# Nanobody designs against a Nitrospira colicin D immunity domain

The starting design is a 126-residue nanobody aimed at a colicin D immunity protein domain-containing protein from Nitrospira sp.

Target sequence: MNYRTQLMKRIEALLSGQCSVEEFRENYYYYFLEEVPDDALDDDELYFFGDIQEMLDQTADDLDEEHRKHGWMSNEEYIAWVRKDLEAFLMGKYDPSGKEK

Starting nanobody: QVQLVESGGGLVQAGGSLRLSCAASGRDLSLYGVGWFRQAPGKEREIVGAITRSARSTYYADSVRGRVTISRDYAQNTVYLQMNSLKPEDTAVYYCAASLGGIRYAIRGEEGYKYWGQGTQVTVSS

Computed backbone of the complex, before any changes:
């Protein structure tokens, strides 16, 4: 099983509009966490695919100003963010922000 | 793959403070969120709190809220549990555990965590 390919297919379905963010929670979030062995991915892949999963917990349609101060995103903003981060990841330029403290 | 070790446990008087540490080997702890759990004698193991991989989110159980803080030190590859105003009922074996999930997954309980330390004893005397 090529887990990177399976994760990429799910992301591409989101970006092409073939699935909604709600459907993505069902078929990406739990797939990454429960079906993909973490030793099947290298560290860069774990950072990238993990950030995609983690940000879903801070994504919602009805945001207030306090949510936005803490980095919450609308569904549309989440999709745009995923598209940008995927491009960076594919170019070898992904920077998992928030990791350095 | 990742091996977790807790430290910092011991005997402390009620009202005192203690800081537990969770360190990792094998794989970098920065890849994981960390949950702290405790098990008192004769009770089921329960979540104390959690911090996500990015440190964007934390969770604290109601029984400890306001008295504990979880923090990460990426340079030292360590997660801390600071406990203040300790009570005799905080007496337990404390465990750290690692998860790849966000905060919603991490607060499900033990099922959200793949890797576990062996625990460190905290004893609070009255």
């Amino acid at each position: 099983m090529n887990y990177r390919t399976q994760l990429m297919k799910r992301i591409e379905a989101l970006l092409s509009g073939q699935c909604s963010v709600e459907e993505f929670r069902e078929n990406y979030y739990y797939y990454f966490l429960e079906e993909v062995p973490d030793d099947a991915l290298d560290d860069d892949e774990l950072y990238f695919f993990g950030d995609i999963q983690e940000m879903l917990d801070q994504t919602a349609d009805d945001l207030d100003e306090e949510h936005r101060k803490h980095g919450w995103m609308s569904n549309e903003e989440y999709i745009a963010w995923v598209r940008k981060d995927l491009e960076a990841f594919l170019m070898g330029k992904y920077d998992p922000s928030g990791k350095e403290k | 793959q990742v091996q977790l070790v807790e430290s910092g446990g011991g005997l402390v008087q009620a009202g005192g403070s203690l800081r537990l540490s969770c360190a990792a080997s094998g794989r970098d702890l920065s890849l994981y969120g960390v949950g702290w759990f405790r098990q008192a004698p004769g009770k089921e193991r329960e979540i104390v709190g959690a911090i996500t991989r990015s440190a964007r989110s934390t969770y604290y159980a109601d029984s400890v809220r306001g008295r504990v803080t979880i923090s990460r030190d990426y340079a030292q590859n360590t997660v801390y549990l600071q406990m203040n105003s300790l009570k005799p009922e905080d007496t337990a074996v404390y465990y750290c555990a690692a998860s790849l999930g966000g905060i919603r997954y991490a607060i499900r309980g033990e099922e959200g965590y793949k890797y576990w330390g062996q625990g460190t004893q905290v004893t609070v005397s009255s």

Residues are numbered sequentially along each chain, not by an antibody scheme. All structures and binding effects are model predictions, and experiments could show otherwise.

The nanobody sits on an acidic, largely helical surface. CDR1 lies over target D38, D43, L46 and Y47, while CDR2 pairs arginines with target D51 and E54. CDR3 hydrogen-bonds through its backbone to target Q53 and D57 and rests against target Y29, Y30, F32 and L33. Each design mutates the incumbent, the best nanobody so far, and is compared with it.

## T52G/R53S

One would expect the T52G/R53S variant to bind much more weakly than the starting design. In CDR2, residue 52 only grazes target E54 either way. R53 packs on target G50 and salt-bridges to D51, whereas serine hydrogen-bonds to target E54 and K99. Losing a positive charge on this acidic surface is a plausible cost.

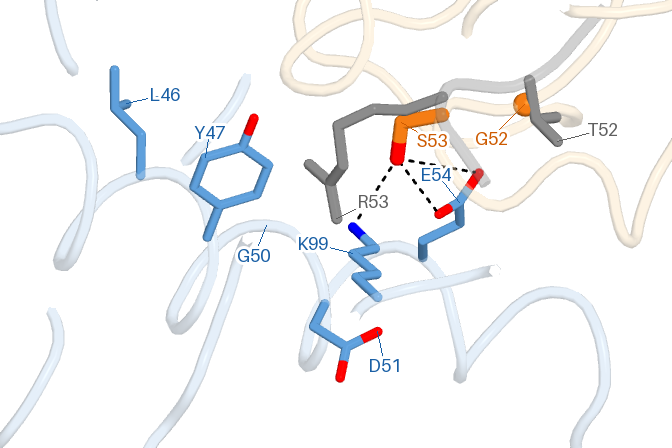
T52G/R53S near target G50, D51, E54 and K99, with old side chains gray, new ones orange and target residues blue. Dashes in these pictures mark polar contacts in a single prediction; the description keeps to bonds found in a majority of the models.

## D28T/Y105W

Given D28T/Y105W, the nanobody is predicted to bind better. In CDR3, tryptophan gives up tyrosine's hydrogen bond to target E34 but still packs on target Y30, L33 and E34, and its backbone now bonds to target Y29. Residue 28 in CDR1 makes only glancing contact, though threonine removes a negative charge near target D43. Either could help, and both carry forward.

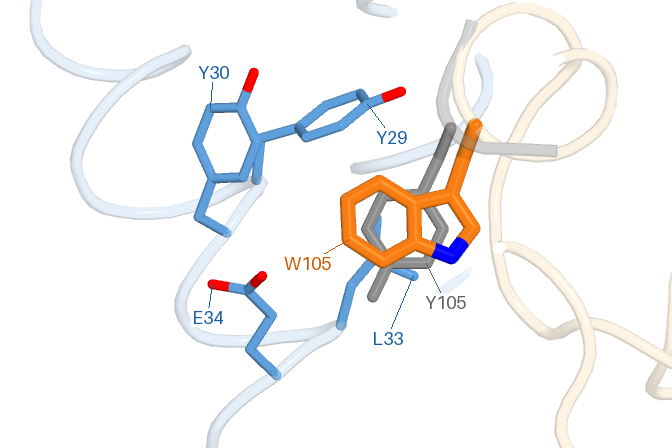
Y105W beside target Y29, Y30, L33 and E34.

## R27P/Y32E

R27P/Y32E likely disfavors complex formation strongly. CDR1 loses R27's salt bridge to target D43, its hydrogen bonds to the backbone of target D38 and L41, and Y32's bond to target D38. Neither replacement makes lasting contact. Proline may distort the loop, and glutamate may be repelled by target D38.

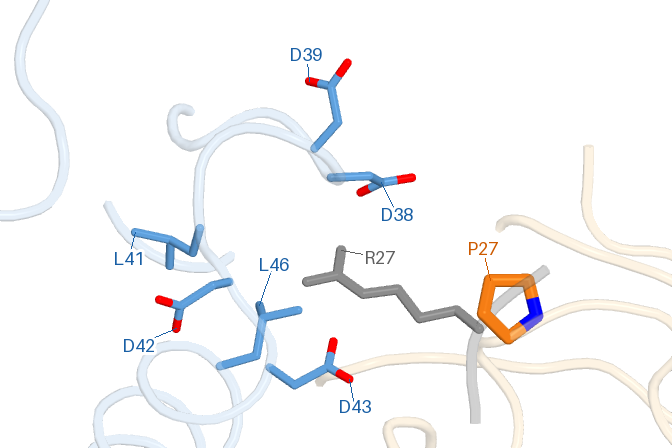
R27P near target D38, L41 and D43.

## L100I/G102L

Predicted affinity after L100I/G102L is far lower. In CDR3, isoleucine keeps leucine's contact with target D38 and trades target L46 for F32 and L33. Leucine at 102 loses glycine's backbone bond to target Q53, and binder I103 loses its bond to target D57. The loop may have no room for a side chain at 102.

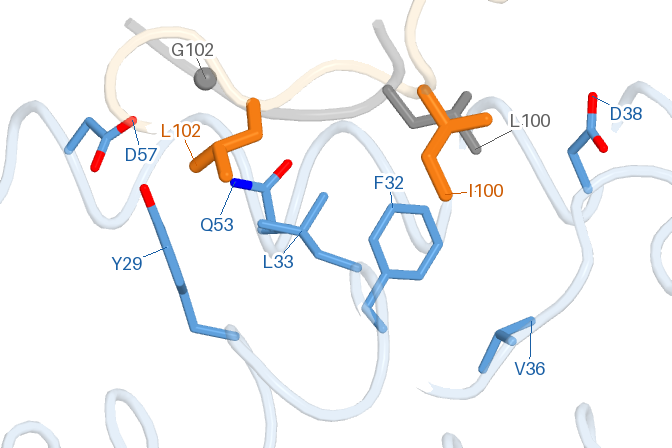
L100I/G102L among target F32, L33, D38, Q53 and D57.

## S54N/Y115S

The S54N/Y115S variant is expected to bind more weakly than the incumbent. Asparagine in CDR2 drops serine's hydrogen bond to target E54. In CDR3, Y115 both packs against and bonds to target D38, which the shorter serine apparently cannot reach. Either loss could account for the decline.

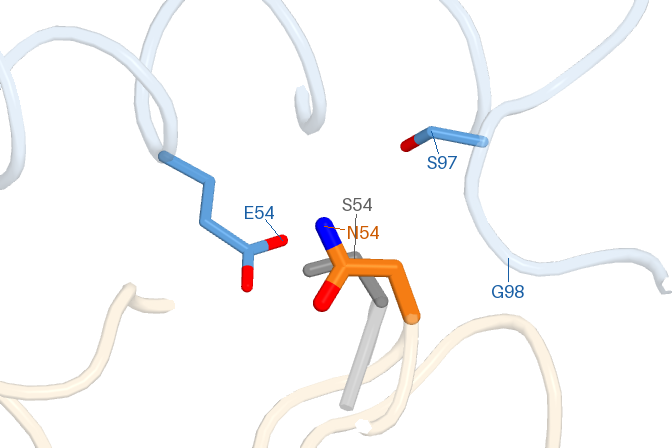
S54N near target E54, S97 and G98.

## R53V/R56W

With R53V/R56W, the nanobody is predicted to bind far worse. These CDR2 arginines form salt bridges with target D51 and E54. Valine instead packs on target Y47, and tryptophan on target E54, M55 and W81. Nonpolar contact seems a poor substitute for charge pairing here.

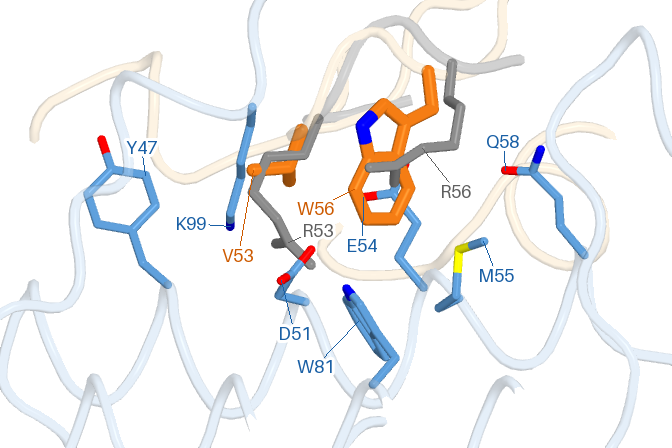
R53V/R56W near target Y47, D51, E54, M55 and W81.

## T52K/L100I

T52K/L100I likely disfavors complex formation. Isoleucine preserves leucine's packing and adds target F32. Lysine loses threonine's hydrogen bond to target E54, and binder S54 and R56 lose their bonds to that glutamate too. Added positive charge may not help if it unsettles an existing network.

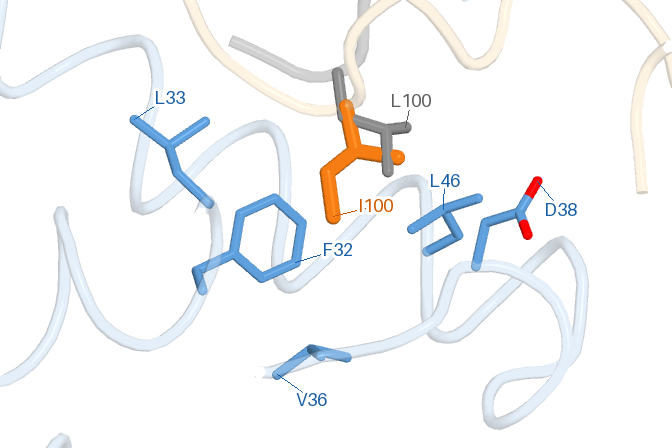
L100I beside target F32, D38 and L46.

## S30R/L31A

Predicted affinity after S30R/L31A is higher. In CDR1, serine contacts only target Y47. Arginine packs there too, salt-bridges to target D51 and E100, and bonds to the backbone of target P96. Alanine retains leucine's packing on target L46 and Y47 but leaves D43. Arginine's reach and charge are the likelier explanation, though untested alone. This design becomes the incumbent.

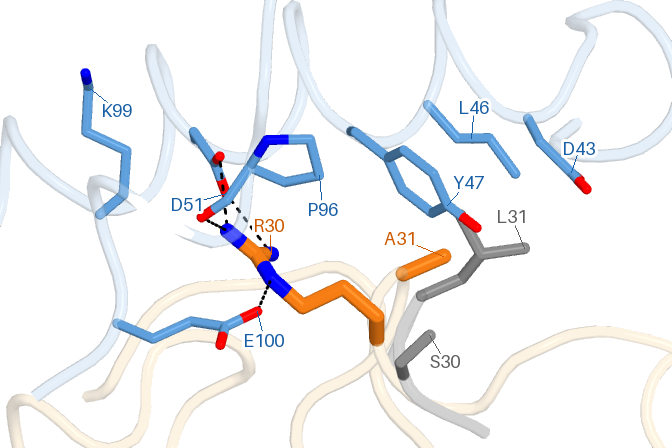
S30R/L31A near target L46, Y47, D51, P96 and E100.

## A31F/R104F

One would expect A31F/R104F to bind much more weakly than the incumbent. Phenylalanine at 31 adds packing on target D43, but neighboring binder R30 loses target D51 and P96. At 104 in CDR3, phenylalanine keeps arginine's contacts with target D57 and removes a like-charge encounter with target R25. The contacts do not clearly explain so large a drop.

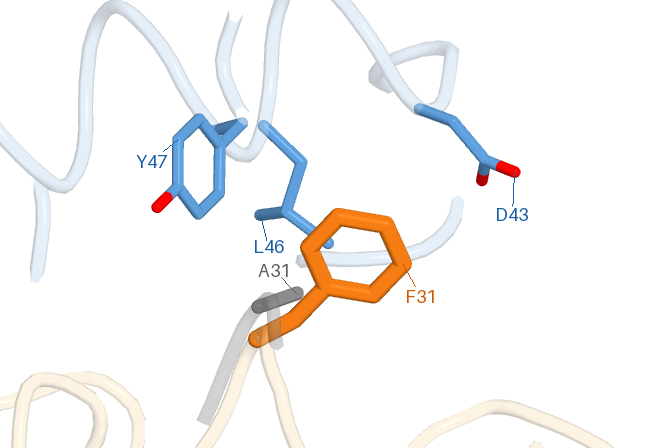
A31F beside target D43, L46 and Y47.

## R27Y/Y32M

Given R27Y/Y32M, the nanobody is expected to bind about as well. Both positions lose steady contact, including the links to target D38 and D43, while binder R56 gains a salt bridge to target D51. Those CDR1 contacts thus look dispensable, suggesting that R27P/Y32E suffers from what it introduces. The incumbent stays.

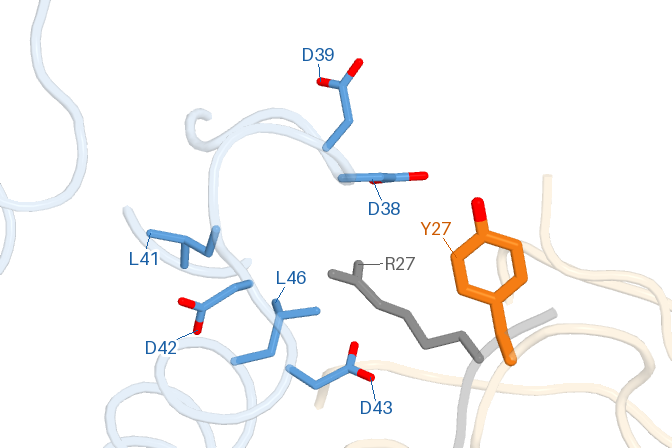
R27Y near target D38, L41, D43 and L46.

## G102A/I103S

G102A/I103S likely disfavors complex formation strongly. Alanine loses glycine's backbone bond to target Q53, and serine loses isoleucine's backbone bond and packing with target D57. Binder W105 also leaves target Y30. Even a methyl at 102 may displace CDR3, although the smaller residue at 103 could contribute.

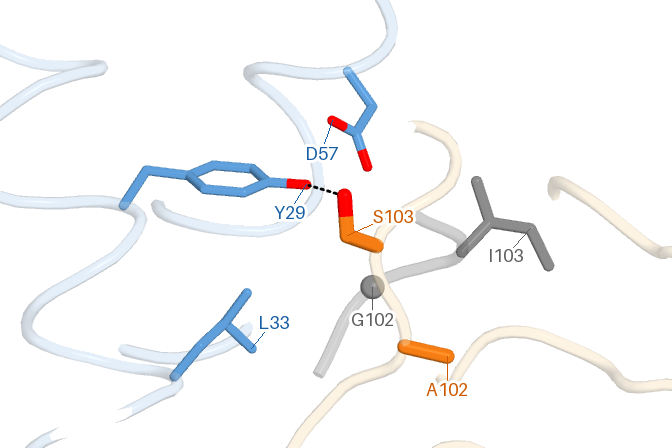
G102A/I103S near target Y29, L33 and D57, with the old binder laid onto the new pose.

## L100F/G102S

Predicted affinity after L100F/G102S is far lower. Phenylalanine extends packing from target D38 to F32, P37 and L46, and serine hydrogen-bonds to target Y29 and D57. However, the backbone bonds from binder 102 to target Q53 and from binder R104 to target D57 disappear. The loop's original seating seems to matter more than extra contacts.

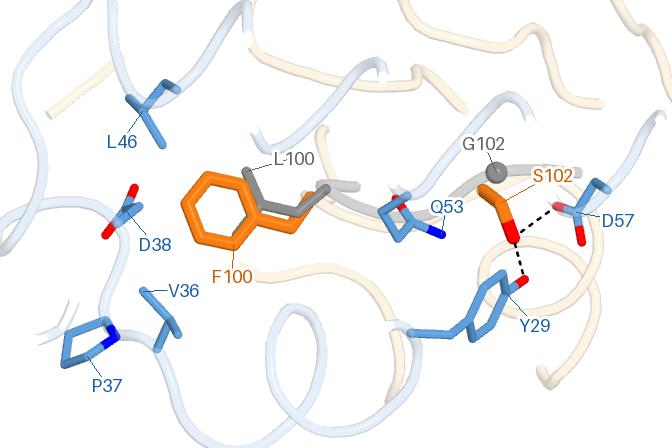
L100F/G102S among target Y29, P37, D38, L46, Q53 and D57.

## T28S/A31I

The T28S/A31I variant is expected to bind about as tightly as the incumbent. Residue 28 remains peripheral, and isoleucine keeps target L46 while exchanging Y47 for D43. Binder R30 switches its salt bridge from target D51 to D44, which may compensate. Neither mutation is kept.

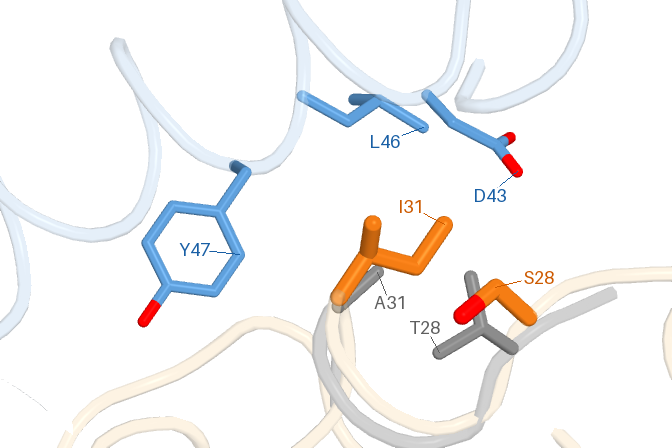
T28S/A31I beside target D43, L46 and Y47.

## R30S/R53W

With R30S/R53W, the nanobody is predicted to bind far worse. Serine keeps only the packing on target Y47, losing the salt bridges to target D51 and E100. Tryptophan spreads over target Y47, D51, P96 and K99 but forfeits R53's bridge to target E54. New salt bridges from binder R56 apparently cannot make up the difference.

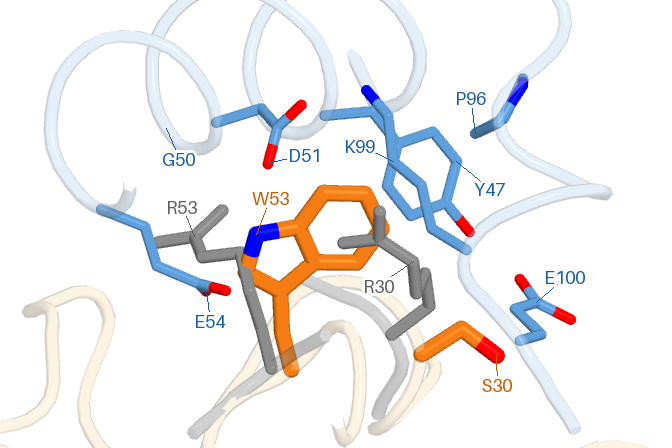
R30S/R53W among target Y47, D51, E54, P96, K99 and E100.

## R30F/R56L

R30F/R56L likely disfavors complex formation. Phenylalanine preserves packing on target Y47 and P96 but cannot pair with target D51 or E100. Leucine replaces R56's bond to the backbone of target K99 with packing on target K101. Bulk alone seems not to replace arginine.

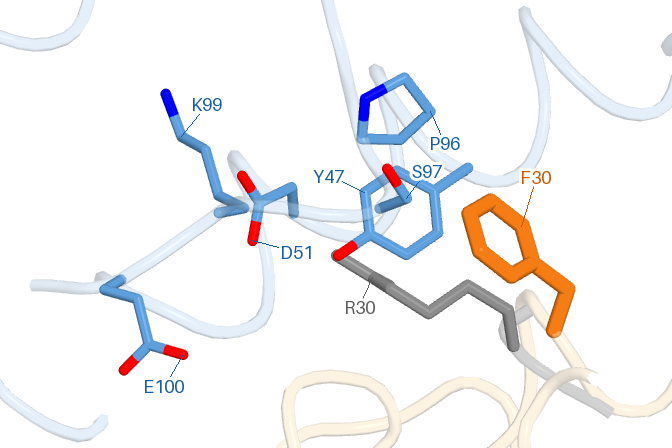
R30F near target Y47, D51, P96 and E100.

## S54R/G101N

Predicted affinity after S54R/G101N is far lower. Arginine forms salt bridges with target D51 and D85 but abandons serine's bonds to target E54 and K101, and binder R30 loses target D51. The arginines may compete. In CDR3, asparagine packs on target L33, which glycine only brushes, and could also strain the loop.

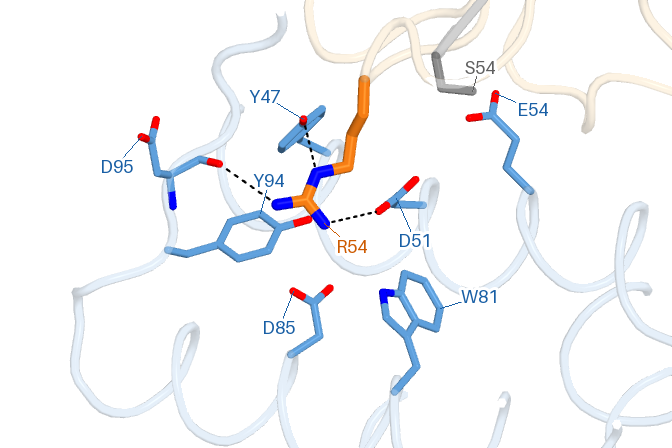
S54R near target Y47, D51, E54 and D85.

## A106L/R108G

One would expect A106L/R108G to bind more tightly than the incumbent. Neither CDR3 position makes steady target contact before or after. Binder L100 regains packing on target F32 and L46, and binder R53 shifts its salt bridge from target E54 to D51. Altered loop shape is a possible cause, but the contacts do not settle it. Both mutations are kept.

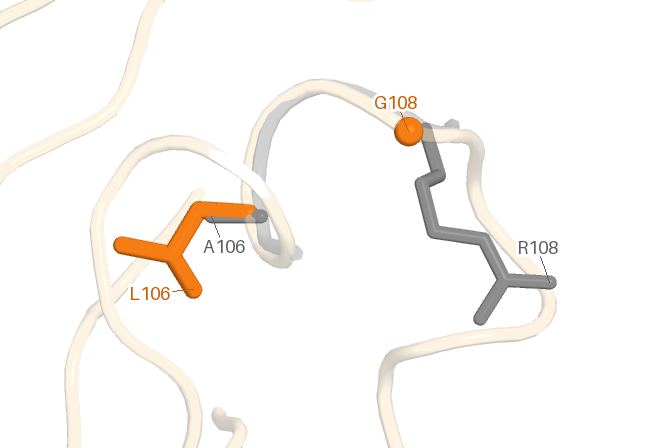
A106L/R108G, with no target residue close enough to draw.

## The resulting nanobody

The best design carries D28T/S30R/L31A/Y105W/A106L/R108G. It is predicted to bind far better than the starting design, with a confidently modelled interface.

Final nanobody: QVQLVESGGGLVQAGGSLRLSCAASGRTLRAYGVGWFRQAPGKEREIVGAITRSARSTYYADSVRGRVTISRDYAQNTVYLQMNSLKPEDTAVYYCAASLGGIRWLIGGEEGYKYWGQGTQVTVSS

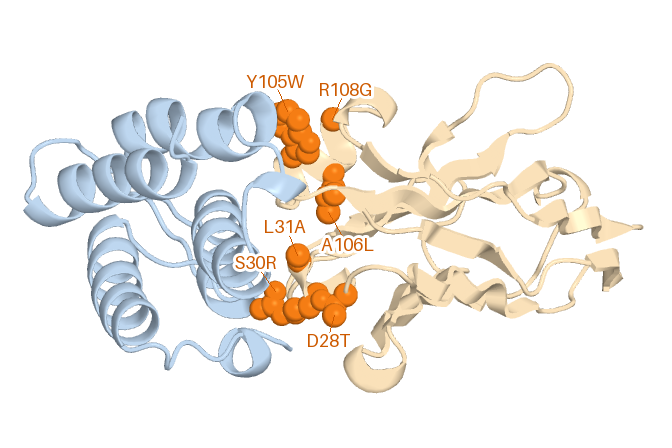
The final complex, with the target pale blue, the binder pale orange and side chains that differ from the start as orange spheres.

## What the target wants

Mutations come in pairs, so preferences at single positions are inferences. The predictions favor arginine at binder positions 30 and 53, facing the acidic region of target D51, E54 and E100. Small hydroxyl-bearing residues at binder 52 and 54 suit target E54, and binder R56 is worth retaining despite its shifting contacts.

In CDR3, they favor glycine at 102, with the backbone of 102 to 104 bonded to target Q53 and D57. Every design with a side chain at 102 is predicted to bind far worse. Around this anchor, binder L100 covers target F32 and L46, binder W105 covers target Y29, Y30 and L33, and binder Y115 bonds to target D38. Leucine at 106 and glycine at 108 are favored together without direct contact.

CDR1 positions 27, 28, 31 and 32 tolerate some substitutions. The predictions argue against proline at 27 combined with glutamate at 32, hydrophobic replacements for the arginines at 30, 53 and 56, and long basic side chains at 52 or 54.